Our target today is a YHS domain-containing (seleno)protein from Cyanophyceae, and the sequence we worked with may be only one domain of it. YHS domains take their name from a conserved tyrosine-histidine-serine motif.

The target chain reads: MKVTYYAALASLMALSALTYYGSSKSHAVSGASPLTSQIANKPNPCASKNPCASKNPCAAATKQSLIYSDQAGIALKGQDVVSYFTQGRAVSGSGQYTFKWQGMNWHFSSATNRDLFAANPSQYAPQYGGYCAKAMAEGNIAPTDPKAWYIHQGKLYLNYDKGVQQTWLQNLQQNITLANPNYPKVLTVAQ

The binder is a minibinder of 63 residues, built mainly from two helices joined by a short loop. It started out as: DILEELIKEKEKLQRQIIETMQAMKFQAKHGKGGKDMKKSSRKLKYLLIKHLIIHIIIIILAA

In silico complex, binder last:
Amino acid sequence: MKVTYYAALASLMALSALTYYGSSKSHAVSGASPLTSQIANKPNPCASKNPCASKNPCAAATKQSLIYSDQAGIALKGQDVVSYFTQGRAVSGSGQYTFKWQGMNWHFSSATNRDLFAANPSQYAPQYGGYCAKAMAEGNIAPTDPKAWYIHQGKLYLNYDKGVQQTWLQNLQQNITLANPNYPKVLTVAQ
Amino acid sequence: DILEELIKEKEKLQRQIIETMQAMKFQAKHGKGGKDMKKSSRKLKYLLIKHLIIHIIIIILAA
Repeated sequence: MKVTYYAALASLMALSALTYYGSSKSHAVSGASPLTSQIANKPNPCASKNPCASKNPCAAATKQSLIYSDQAGIALKGQDVVSYFTQGRAVSGSGQYTFKWQGMNWHFSSATNRDLFAANPSQYAPQYGGYCAKAMAEGNIAPTDPKAWYIHQGKLYLNYDKGVQQTWLQNLQQNITLANPNYPKVLTVAQ
Repeated sequence: DILEELIKEKEKLQRQIIETMQAMKFQAKHGKGGKDMKKSSRKLKYLLIKHLIIHIIIIILAA
């Protein structure tokens, strides 16, 4: 039953892609199958000359947000990232204390924490945009639990839950080495 | 203008659908079946229905 449900969902995703092709098909500028684009070895004919101009399949690629956020554009669902460093625990922020950084609104539990973040955002922002560090090491994207936090050498890492965090900690340096080159690359998904 | 906003919302839903599917892949690999998988599956169903509805409205308005 779950397999049948996922197969139906995959069919709906394919239908959406087909309709997308249909709406751009009337002029057929890149009417070749998507397979033609995978033949292009290195030179990005789309990127170098015409970075996704009017007939823009490159612009159709869905890019995930650089920062784990909600639909309202609030980073980390409103968690105060400075509190991990100053209080050693997860503390929810408030809409009263905000700072806009990297296209997202960051919430804090105090004006002091907001001002600390504003002075040096990269010092307090989580690695990998606040996505799960273990997933990032695996080339994947997953949400995080605010309570599954760890600071290593002054850098904040978040994980899916405490169980995943334990597996991540067992091979900490290897997981960091694997994750670093994947961010932000894994956030770009071709359509 | 309304058509353009609907297209943007559809693209947002596509991003959320892909993100949810990637989370479900991670859940399966790390033994997070059951409750987490049911929640993600329900979210995915909602997103796909909403995406389909907006897609149909776009087709109607573009005709």

The binding site is a mixed surface. One part is a target helix lined with small and greasy residues, A10, M13, A14, A17 and L18, ending in the tyrosines Y20 and Y21. Another part is more polar and charged, with T62, K63, Q64, K134, E138 and D161. Between them lie Y68, Y131, I141, A142, P143, Y160 and V164. Please keep one thing in mind throughout: the structures and the verdicts on binding all came out of a computer model, and nobody measured any of them.

We began with M24F + K45N. On the binder's helix 1, M24 had no lasting contact with the target, and K45 on helix 2 only brushed the target's Y5. For M24F + K45N, predicted binding to the target was far lower, so the starting design stayed in place. The model could not place this variant with confidence, so there were no new contacts to read. The old contacts don't explain so large a drop, and we can't say which substitution caused it.

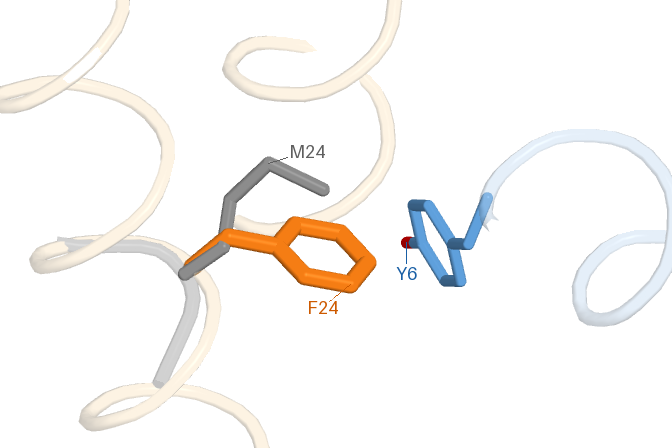
M24F, with the old side chain in gray, the new one in orange and the target's Y6 in blue, the variant laid onto the earlier design's pose. These views use one predicted model apiece and draw its polar contacts as dashes; the text follows the consensus of the predictions, so the two can differ.

Next came E19D, in the middle of helix 1. The glutamate sat lightly against the target's Q64, Y68 and Y131. Tagged E19D; the binder was now predicted to bind the target far less readily, and the substitution was dropped. Again the model gave no trustworthy placement. Aspartate carries the same charge on a shorter side chain, so lost reach is a possible reason.

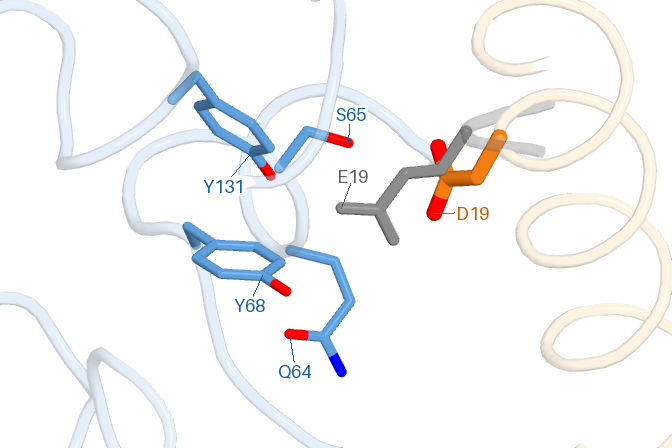
E19D beside the target's Q64, S65, Y68 and Y131.

Then we looked at K29R + K32Q. Binder K29 packed against the target's E138 and formed a salt bridge with it. K32, in the loop between the helices, did the same with D161 and also lay against Y160. Predicted call: strongly reduces binding. The starting design remained the best design so far, and the variant's pose was too uncertain to interpret. Arginine keeps the positive charge and glutamine does not, so the lost charge facing D161 may have mattered, but the pair was never split.

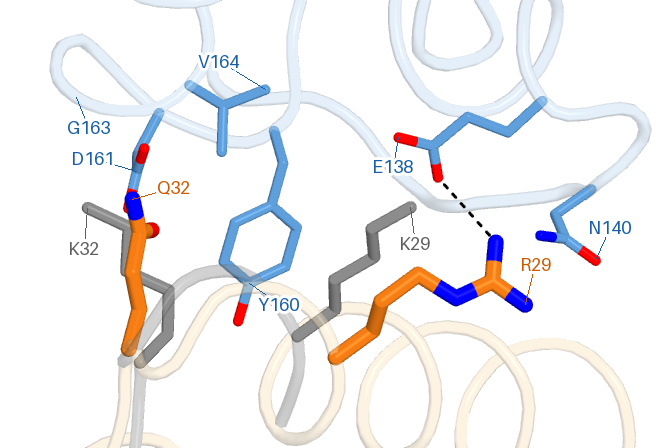
K29R + K32Q near the target's E138, N140, Y160, D161, G163 and V164.

L44D was on helix 2, where the leucine made only a glancing contact with the target's Y5. The L44D variant would presumably show much weaker predicted binding than the best design so far, and it was not kept. No reliable pose came back. One plausible reason is that a negative charge had replaced a greasy side chain on a face that lies near the target's greasy helix.

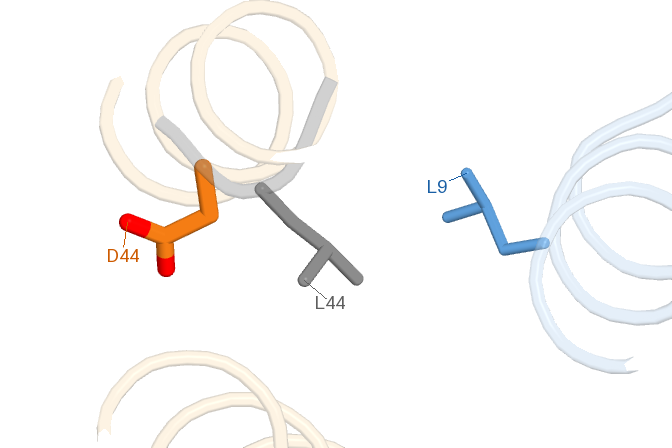
L44D and the target's L9, with the variant laid onto the earlier design's pose.

With Q16N we were back on helix 1, where Q16 lightly touched the target's Q71. What happened to predicted binding with Q16N is that it stayed put, about level with the starting design, which we kept. N16 still touched Q71 lightly. The pose moved a little: binder D36 now packed against Y160, while R15 lost its packing on Q64. Asparagine has the same amide group on a shorter chain, which may be why so little changed.

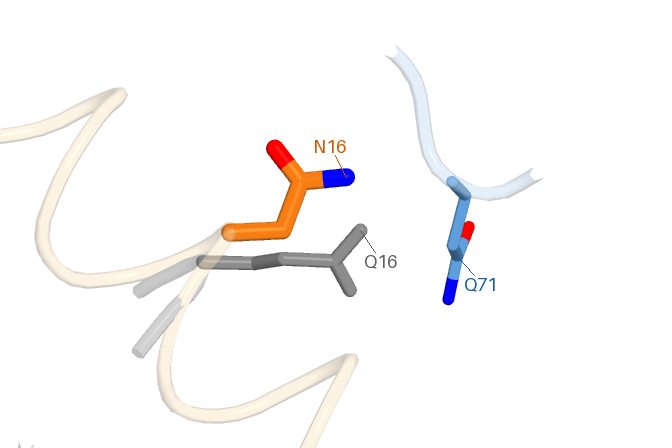
Q16N facing the target's Q71.

The next variant was I18Q + M24Y, both on helix 1. I18 brushed the target's T62, and M24, as before, had no lasting contact. QC pass | mut I18Q + M24Y | predicted affinity flag: DOWN, and by a wide margin. The starting design carried on. There was no dependable pose to examine. Both new side chains are more polar than the old ones, which may have hurt, but the two changes came together and neither can be blamed alone.

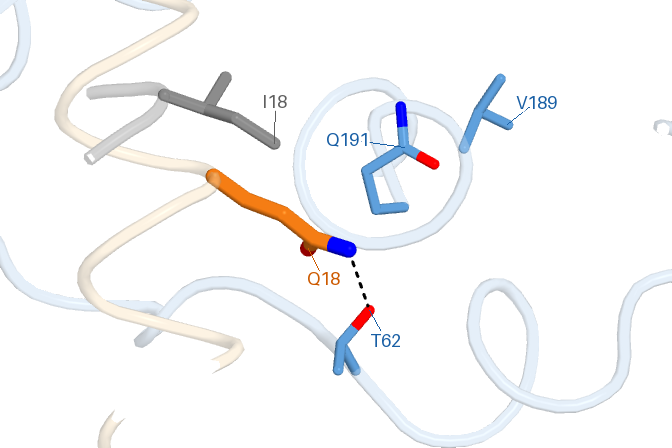
I18Q near the target's T62, V189 and Q191.

Q22I followed. Q22 packed on the target's I141, and its backbone, not its side chain, hydrogen-bonded to N140. For Q22I, predicted binding to the target was far lower, and the substitution was set aside. The pose was once more too unsure to read. A greasy residue beside I141 sounds reasonable on paper, so the contacts don't explain this result.

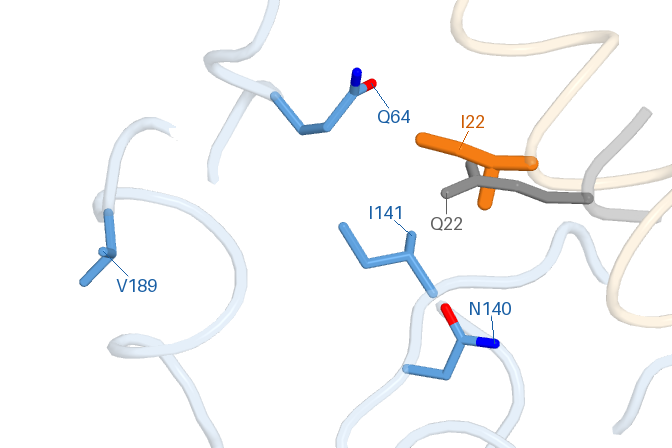
Q22I beside the target's Q64, N140, I141 and V189.

Now R15K, a swap of one positive residue for another. R15 had packed against the target's T62 and Q64. Tagged R15K; the binder was now predicted to bind the target more readily, and R15K became the best design so far. K15 still packed on T62, its side chain hydrogen-bonded to the backbone of K63, and its own backbone hydrogen-bonded to Q64. The pose shifted too, bringing binder K12 against Q71 and E19 against Q64. The charge was unchanged, so the gain may owe more to this resettling than to lysine itself.

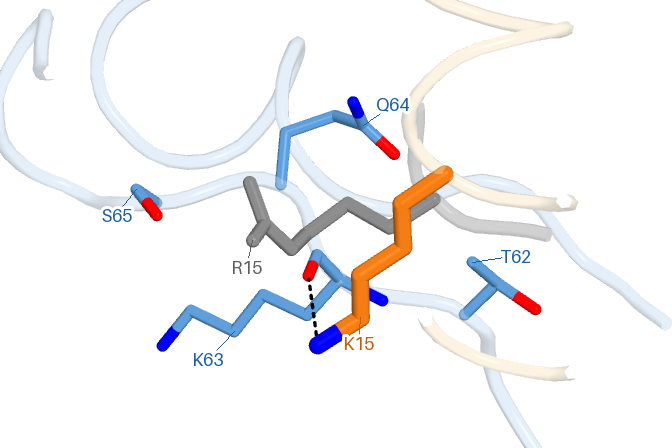
R15K among the target's T62, K63, Q64 and S65.

On that new background we looked at K38N. K38, on helix 2, had no lasting contact with the target. Predicted call: reduces binding. R15K therefore stayed the best design so far. N38 made no lasting contact either, although the pose shifted. The contacts offer no reason for the loss.

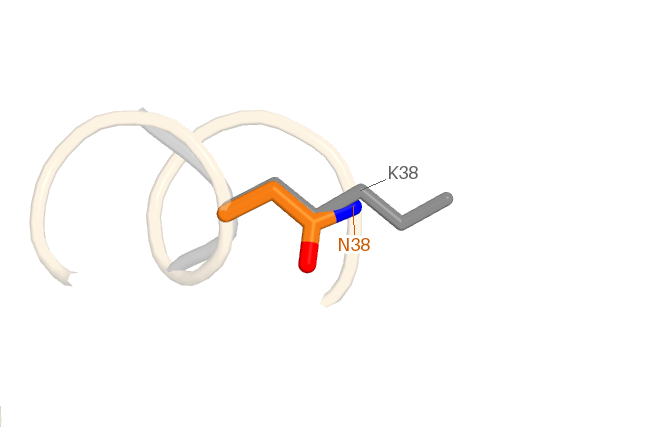
K38N with the old binder laid onto the new pose; no target residue is close enough to be drawn.

K10L came next, near the start of helix 1, where K10 also had no lasting contact. The K10L variant would presumably show much weaker predicted binding than the best design so far, so K10 was retained. Yet L10 lightly touched the target's A10, and after a shift in the pose binder I7 packed on Y6 and Q14 on M13. More contacts went with a worse prediction, and nothing in them tells us why.

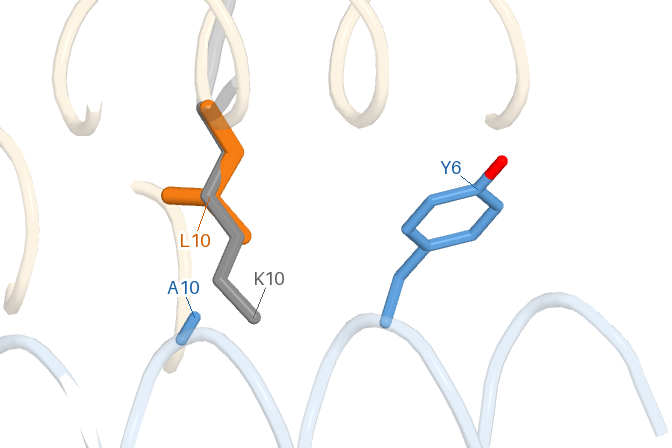
K10L near the target's Y6 and A10, with the old binder laid onto the new pose.

We returned to position 19 with E19R. Since the R15K change, E19 had been packing on the target's Q64. What happened to predicted binding with E19R is that it went up, and the variant with R15K + E19R became the best design so far. R19 hydrogen-bonded to Q64 and Y131, and its side chain also reached the backbone of S69. Arginine is longer and rich in hydrogen-bonding groups, which probably suited this polar patch.

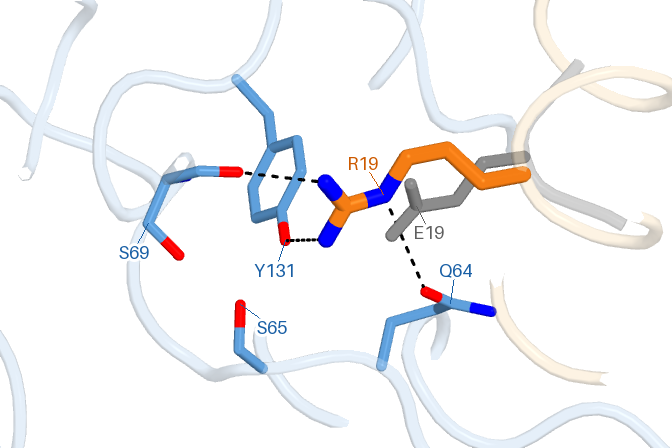
E19R with the target's Q64, S65, S69 and Y131.

Position 22 came round again with Q22L. Q22 still packed on I141, with its backbone bonded to N140. QC pass | mut Q22L | predicted affinity flag: FLAT. Q22 stayed in the best design so far. L22 kept both contacts, which fits the steady result, since the hydrogen bond never depended on the side chain. Why leucine was tolerated here and isoleucine was not, on the earlier background, remains open.

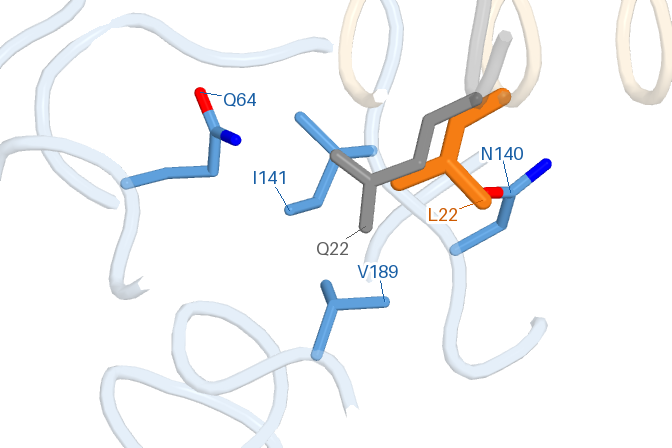
Q22L beside the target's Q64, N140, I141 and V189.

K32E changed the loop residue alone. K32 was still packing on Y160 and pairing with D161. For K32E, predicted binding to the target was far lower, so the lysine stayed. The model found no pose it could stand behind. The likely reason is charge: glutamate would put a negative group opposite the negative D161.

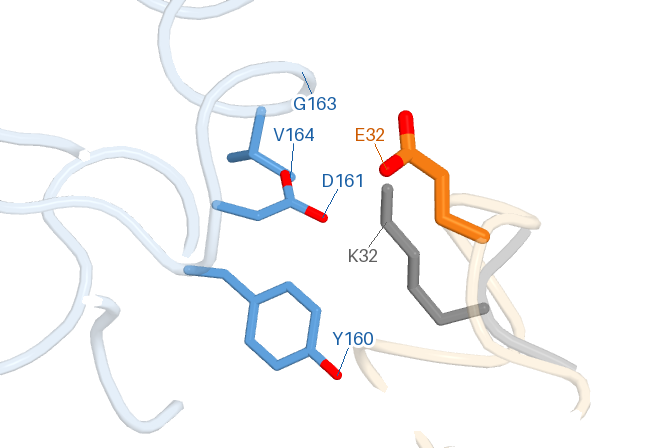
K32E with the target's Y160, D161, G163 and V164.

K15R put arginine back at position 15, now with R19 in place. K15 had been packing on T62, with its backbone bonded to Q64. Tagged K15R; the binder was now predicted to bind the target much as before, and K15 was kept. R15 held the same two contacts, while R19 lost its hydrogen bond to Q64. Both side chains are long and positive, which may be why the swap cost so little.

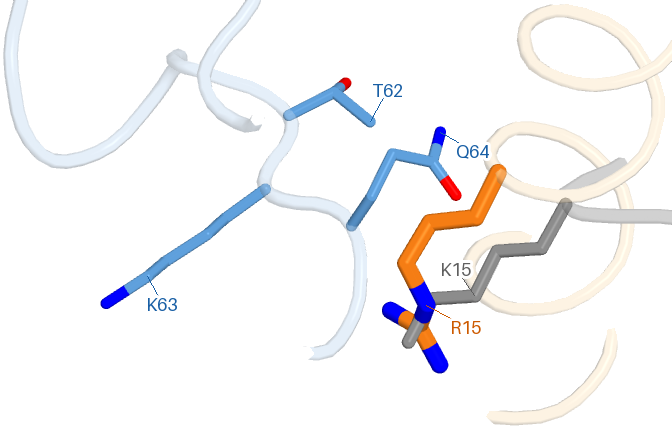
K15R against the target's T62, K63 and Q64.

We looked at K29N, this time without any partner. K29 packed on E138 and formed its salt bridge there. Predicted call: reduces binding. The lysine stayed in the best design so far. N29 made no lasting contact with the target. Asparagine is shorter and uncharged, so the loss of the pairing with E138 is the likely reason.

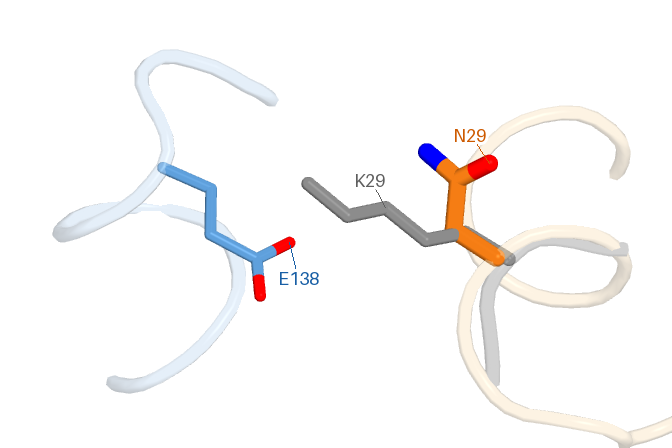
K29N and the target's E138.

Then came R19F + Q22S. R19 had been hydrogen-bonding to Q64, Y131 and the backbone of S69, and Q22 had been packing on I141 with its backbone bonded to N140. The R19F + Q22S variant would presumably show stronger predicted binding than the best design so far, and it took over that place. The pose shifted. F19 now packed against Y68, Y131, I141, A142 and P143, while S22 kept the backbone bond to N140 and gave up its packing on I141. A large aromatic side chain suits such a greasy, tyrosine-rich patch, but the two substitutions arrived together, so the gain can't be credited to either one.

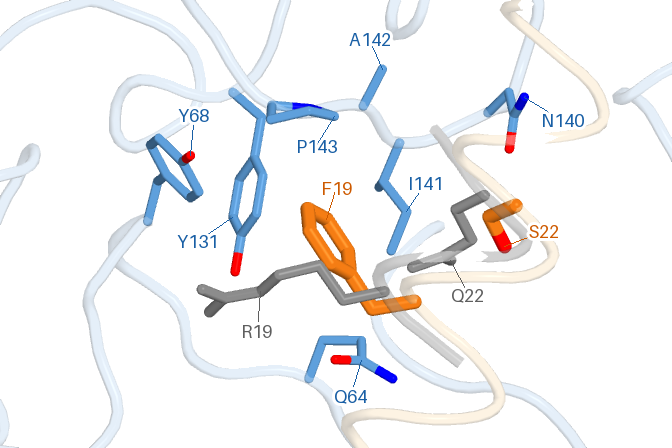
R19F + Q22S among the target's Q64, Y68, Y131, N140, I141, A142 and P143.

That variant was the overall best. It carried R15K, E19F and Q22S relative to the start, and its predicted binding was far better than the starting design's. Its sequence: DILEELIKEKEKLQKQIIFTMSAMKFQAKHGKGGKDMKKSSRKLKYLLIKHLIIHIIIIILAA

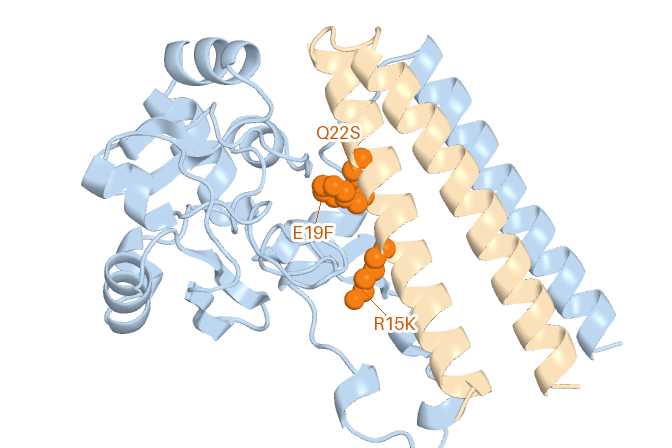
The whole final complex, target in pale blue and binder in pale orange, with the side chains that differ from the start as orange spheres.

So what does this target want from a binder, as far as the predictions go? They favor positive charge at both 29 and 32, facing the target's E138 and D161. Asparagine at 29 lowered predicted binding, and a negative residue at 32 lowered it greatly. At 19 they favor a side chain with reach: aspartate did badly, arginine did well, and phenylalanine did better still, though only alongside Q22S. At 15, a long positive residue serves, and whether lysine beats arginine seems to depend on the background. At 22, the backbone bond to N140 is the constant. Glutamine, leucine and serine all kept it, while isoleucine is best avoided.

Some key positions were never varied. F26 fills a mostly greasy pocket formed by C132, A135, A142, Y160 and V164, so a large aromatic looks sensible there. Q27 and D36 both hydrogen-bond to Y160, and H30 does so to E138. On the helix 2 side, L44 and L48 lie against Y21 and L18, and the predictions warn against a negative charge at 44. Finally, be careful with K10 and K38. They had no lasting contact with the target, yet changing them still lowered predicted binding, for reasons the contacts do not show.